# Minibinder variants against a Clostridium PRC-barrel domain-containing protein

The target is a PRC-barrel domain-containing protein from Clostridium.

Target sequence: MQRIKDFEYMNAYNIQGKKLGSIKEIYIDFFNGKLKGFEVNRRGLKKENFIDIQDIITLNKSLIFDKFSKAQGLPFCKIKSMDVVDKCGEIVGVVEDIVIDPSDYTIKGLIISSGFINKLIKGKNIVLLSQIILGEKFILYYGSYNVLLKSMPHSFTKGDCYEET

Starting binder: MKNKIKFELGIQAKNSKGQTGRIVIDAIVDLDKDEATVIVRKIEGLDKKEDQIDFLKEFLEKKSSYASKELKEAIKKYLKELES

Structure prediction before any mutation:
């Protein structure tokens, strides 16, 4: 499992091995749970700078791709740091990152930081995309359960430990 | 002791003419279930019906990545009311 921050500043190369830029922004299809592509930081801002996921050849330590295209989807910067409100009307955290399966480029959930905005809930939680409504000012989460990201360290207290009777 | 709560959400967008519209959404959330009902209440920022119709059609075409299936269906219902 990877996060958007794992792709930040990754070098992008064409199929001839020429460096054309580095990843600046990630575009998603939020409700279909798919990565759409990457915007790269390249010289000459007149040029197309978006790499569609379908044109990616390799995505590991670096990005190798076939061609640039017109940007499509929702840029992650539009939702980063957005408040997440639960179905009781309470802020549970802010959007920090997205969890991506690198094998098929599916989005597994949003990483919510509960300590970023002075909330007392400790650790990081994953919110499922199927149970949210995206607004301009906040995200409404109407689900009941969060999945902790297993590959990411979390701190918690005994009072915050997950326990259901 | 309600088992449903209504939330108001907005989605602001510009059309290709540079006009700004805001889709006002009611989300009615069931406290006991993981379910929500989505309704478009109104379009703000655009007064003429023709402008609202064009705005919503462009939104469905170009901004589909911003809207859930439920929201898209709510927008389509609202469009039918505007066009009738």

All structures and binding effects described here are computed predictions, not measurements.

## 1. Leu9Met

Leu9Met seems, in the prediction, to help binding greatly. On the binder's first strand, Leu9 packs against target Gly135, Phe138 and Leu140. Methionine keeps the last two and trades Gly135 for target Ile133. Its longer, unbranched side chain probably fits this hydrophobic patch better, and the candidate becomes the working design.

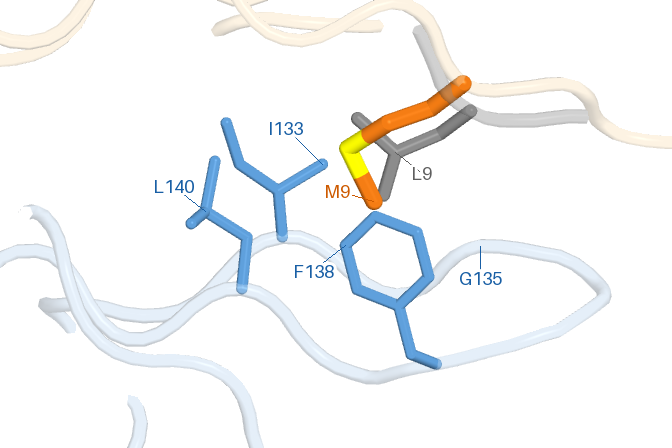
Leu9Met with target Ile133, Gly135, Phe138 and Leu140, showing the old side chain in gray, the new one in orange and target residues in blue. Throughout, dashed lines are the polar contacts of just the one model drawn; the text counts only contacts that most of the models share.

## 2. Ile5Arg

The Ile5Arg change is predicted to help binding. Ile5, also on the binder's first strand, only grazes target Lys87 and Cys88. Arginine rests against Cys88 and hydrogen-bonds to its backbone. The gain plausibly comes from a longer side chain ending in hydrogen-bond donors, which isoleucine lacks. The change is carried forward.

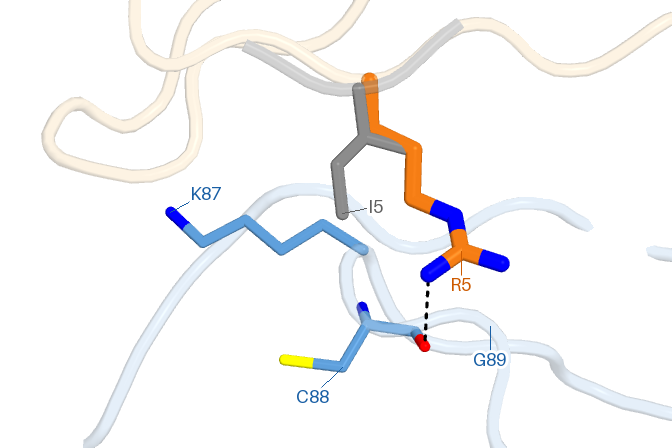
Ile5Arg beside target Lys87, Cys88 and Gly89.

## 3. Lys33Asp and Ala67Met

With Lys33Asp and Ala67Met together, predicted affinity stays about where it is. Binder loop residue 33 bonds to target Lys87 through its backbone, which may explain why the bond survives a charge reversal. In another binder loop, residue 67 only brushes target Phe31 as either alanine or methionine. Binder Leu31 loses its backbone bond to Lys87. Neither change is kept.

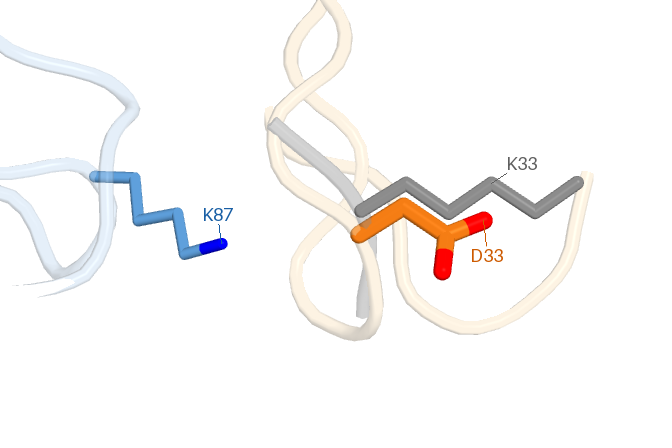
Lys33Asp beside target Lys87.

## 4. Asp32Tyr

With Asp32Tyr, the binder is predicted to hold the target about as firmly as the working design does. This loop position has only glancing contact with target Lys87, and tyrosine adds equally faint contact with target Tyr162 and Glu163. The ring apparently finds no surface to settle on. Binder Leu31 loses both its backbone bond and its packing with Lys87, at no evident net cost. Asp32 stays.

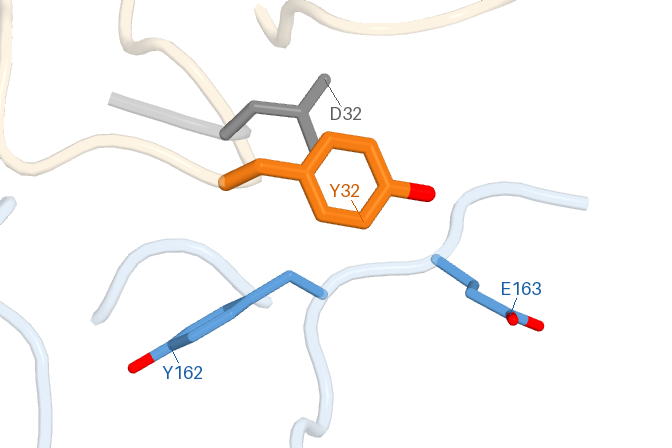
Asp32Tyr with target Tyr162 and Glu163.

## 5. Asp34Tyr

Asp34Tyr is a large predicted loss for binding. From its binder loop, Asp34 forms a salt bridge with target Lys87, hydrogen-bonds to target Gln131 and Ser144, and lies against target Gly143. The tyrosine candidate cannot be placed reliably on the target, so its contacts are unknown. A bulky, neutral ring probably cannot replace a compact carboxylate with several polar partners. The working design keeps Asp34.

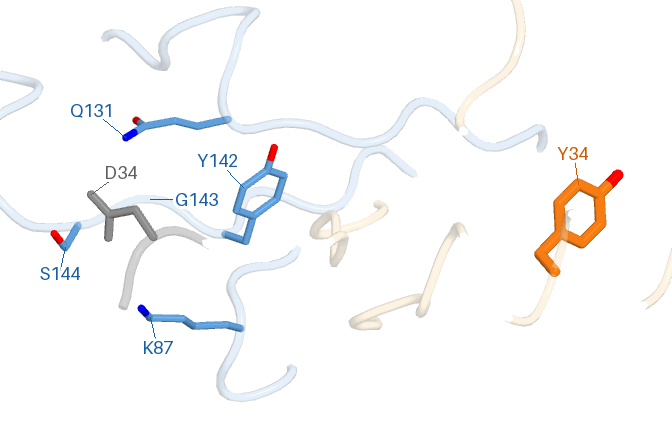
Asp34Tyr laid onto the earlier design's pose, with target Lys87, Gln131, Gly143 and Ser144.

## 6. Leu31Phe and Asp32Met

Leu31Phe with Asp32Met seems to hurt binding in the model. Binder residue 31 keeps its backbone bond and packing with target Lys87, while residue 32 goes from grazing Lys87 to having no consistent contact. Nearby, binder Val29 comes away from target Lys87 and Leu140, and binder Asp30 loses its backbone bond to Lys87. The pair may disturb the loop and the strand leading into it, though neither change can be blamed alone. Both are dropped.

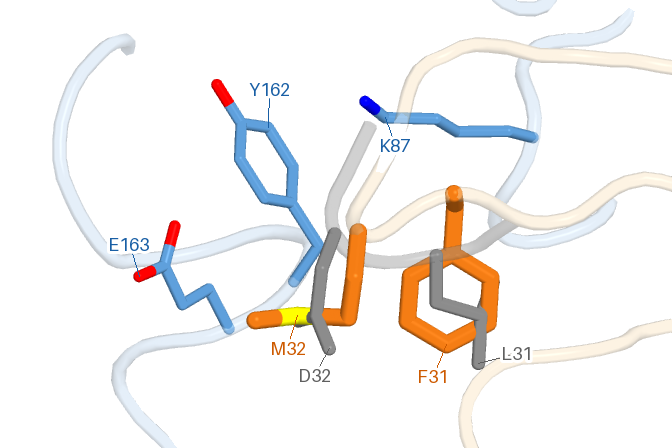
Leu31Phe and Asp32Met with target Lys87, Tyr162 and Glu163.

## 7. Arg5Trp and Asp30Gln

The combined Arg5Trp and Asp30Gln change is predicted to hurt binding severely. Tryptophan gives up arginine's hydrogen bond and packing with target Cys88 and merely skims target Lys87. Residue 30, on the binder's second strand, retains its backbone bond to Lys87. Contact with target Phe31 is lost by binder Lys72 and gained by binder Ser68. Removing arginine is a plausible cause, in line with candidate 2, but the two changes are not separated here. Neither is adopted.

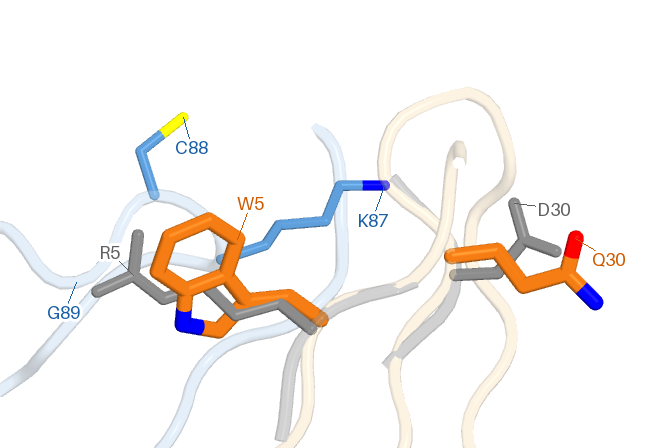
Arg5Trp and Asp30Gln with target Lys87, Cys88 and Gly89.

## 8. Ile25Phe and Lys72Ile

When Ile25Phe and Lys72Ile are made together, affinity is expected to increase. On the binder's second strand, Ile25 hardly reaches target Ile133, whereas phenylalanine packs against it. On the binder's second helix, residue 72 lies against target Phe31 both before and after. Binder Ile11 gains contact with target Gly135, and binder Leu31 loses its backbone bond to target Lys87. Both new side chains offer nonpolar surface to nonpolar partners, so either or both could be responsible. The pair joins the working design.

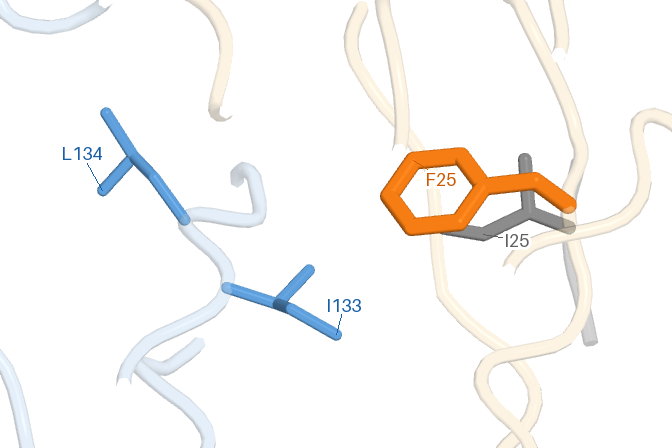
Ile25Phe beside target Ile133 and Leu134.

## 9. Gln12Lys

With Gln12Lys, the modelled binder holds the target about as firmly as before. This first-strand position hydrogen-bonds to target Glu136 through its backbone with either residue. Lysine brings a positive charge but forms no salt bridge with the glutamate, which may be why nothing is gained. Gln12 stays.

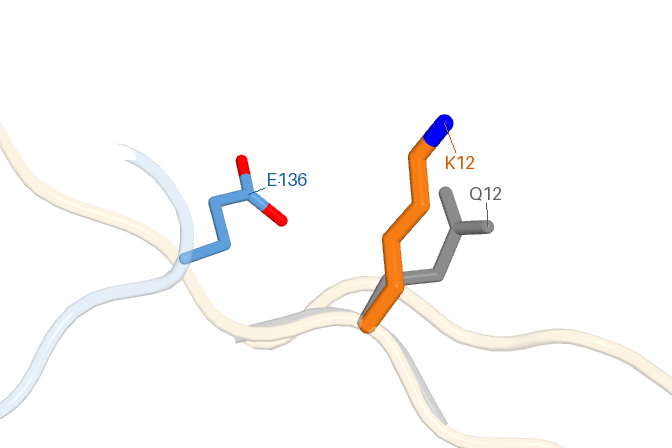
Gln12Lys beside target Glu136.

## 10. Gly10His and Ala36Phe

Gly10His with Ala36Phe is a large loss for predicted binding. On the binder's first strand, histidine keeps glycine's backbone-to-backbone bond with target Glu136 and adds packing there. On the third strand, phenylalanine extends alanine's contact with target Tyr142 to target Ile133 and Leu140. Binder Glu70 also reaches Ile133.

However, binder Arg22 stops packing against Glu136, and binder Val29 loses Leu140 and Tyr142. The larger side chains may be displacing neighbors that already fit, although their separate effects are unknown. Both changes are discarded.

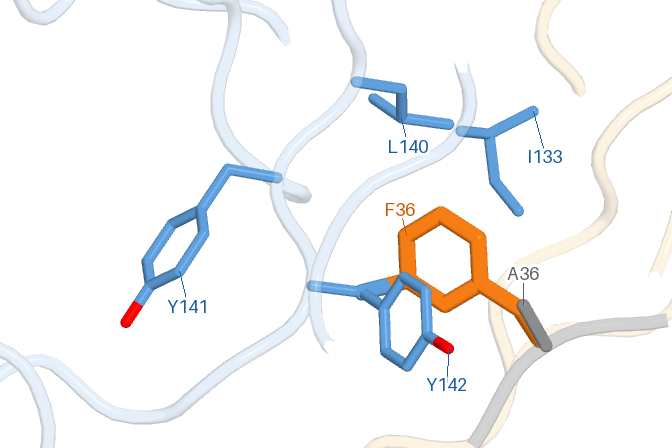
Ala36Phe with target Ile133, Leu140, Tyr141 and Tyr142.

## 11. Glu70Arg

Glu70Arg seems not to matter for computed binding. On the binder's second helix, Glu70 hydrogen-bonds to target Tyr142 and packs against it. Arginine keeps a hydrogen bond but not the packing. Tyrosine can both donate and accept hydrogen bonds, so it may accommodate either charge. The change is not kept.

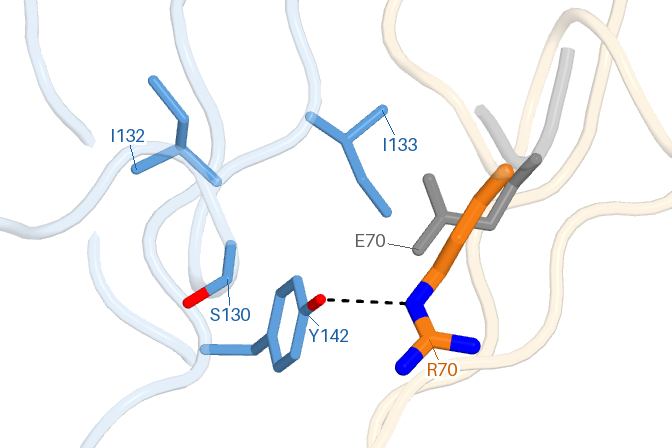
Glu70Arg with target Ser130, Ile132, Ile133 and Tyr142.

## 12. Glu70Leu

The Glu70Leu change is predicted to be neutral for binding. Leucine loses the hydrogen bond to target Tyr142 but packs against both that residue and target Ile133. Binder Ser64 also gains contact with target Phe31. Taken with the arginine candidate, this suggests that polar and nonpolar contacts can substitute for each other here, or that the position contributes little. Glu70 remains.

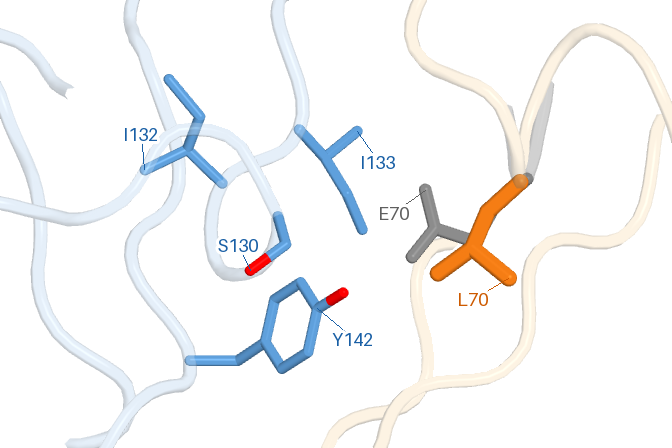
Glu70Leu with target Ser130, Ile132, Ile133 and Tyr142.

## 13. Val29Ile

After Val29Ile, affinity is expected to stay roughly level. On the binder's second strand, isoleucine preserves valine's packing with target Leu140 and Tyr142, but not with target Lys87. Binder Asp30 and Lys33 lose their backbone bonds to Lys87, and binder Asp34 loses its bond to target Gln131. New packing of binder Ala36 and Glu70 against target Ile133 may offset these losses. The working design retains Val29.

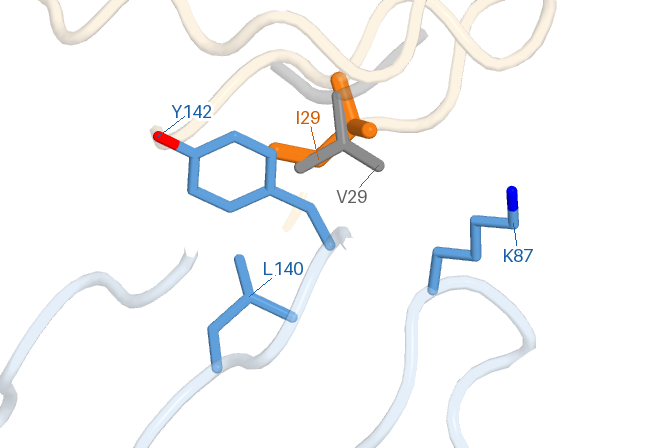
Val29Ile with target Lys87, Leu140 and Tyr142.

## 14. Ala67Leu

With Ala67Leu, the binder is predicted to hold the target less firmly. In the working design, loop residue Ala67 now makes a backbone-to-backbone hydrogen bond with target Phe31. Leucine loses it and only brushes target Phe30 and Phe31, so its branched bulk may keep the backbones apart. Methionine appears tolerated in candidate 3, but there it accompanies another change, in a design without this bond to lose. Ala67 stays.

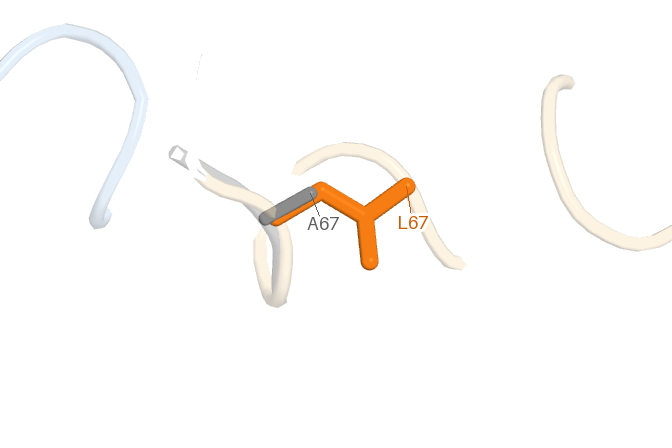
Ala67Leu, with no target residue close enough to be drawn.

## 15. Gln12Ser

Gln12Ser is predicted to be binding-neutral. Serine keeps the first strand's backbone bond to target Glu136 and adds a side-chain hydrogen bond, while binder Arg22 loses its packing against that glutamate. As with lysine, the backbone appears to matter more here than the side chain. The change is not carried forward.

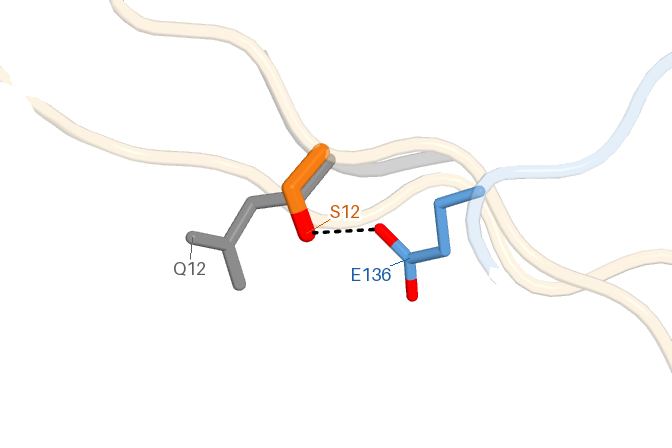
Gln12Ser beside target Glu136.

## The final design

The best design is candidate 8, which carries Ile5Arg, Leu9Met, Ile25Phe and Lys72Ile. It is predicted to bind far better than the starting binder, and its interface is modelled with confidence.

Final binder: MKNKRKFEMGIQAKNSKGQTGRIVFDAIVDLDKDEATVIVRKIEGLDKKEDQIDFLKEFLEKKSSYASKELIEAIKKYLKELES

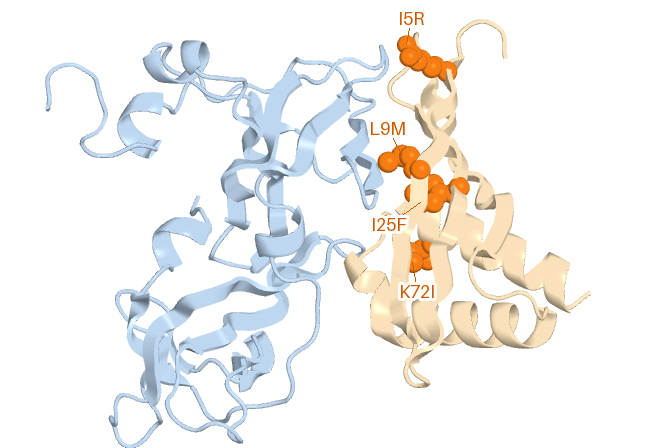
The whole final complex, with the target in pale blue, the binder in pale orange and side chains that differ from the start as orange spheres.

## What this target wants from a binder

The predictions favor nonpolar side chains over target Ile133, Phe138, Leu140 and Tyr142. Flexible binder Met9 has the clearest support, alongside contacts from Phe7, Val29 and Ala36. Binder Phe25 and Ile72 are favored as a pair, meeting target Ile133 and Phe31 respectively.

Among polar contacts, they favor a long hydrogen-bond donor at binder position 5, where arginine reaches the backbone of target Cys88, and a compact acid at position 34 for target Lys87, Gln131 and Ser144. Backbone bonds tie binder Gly10 and Gln12 to target Glu136, and binder Ala67 to target Phe31. Binder positions 12 and 70 tolerate the alternatives tried, without benefit.

The predictions argue against tyrosine at binder position 34 and leucine at 67, and against the pairs Arg5Trp with Asp30Gln, Leu31Phe with Asp32Met, and Gly10His with Ala36Phe. Added bulk appears useful where it reaches nearby hydrophobic surface, and is best avoided where it displaces packing or hydrogen bonds already in place.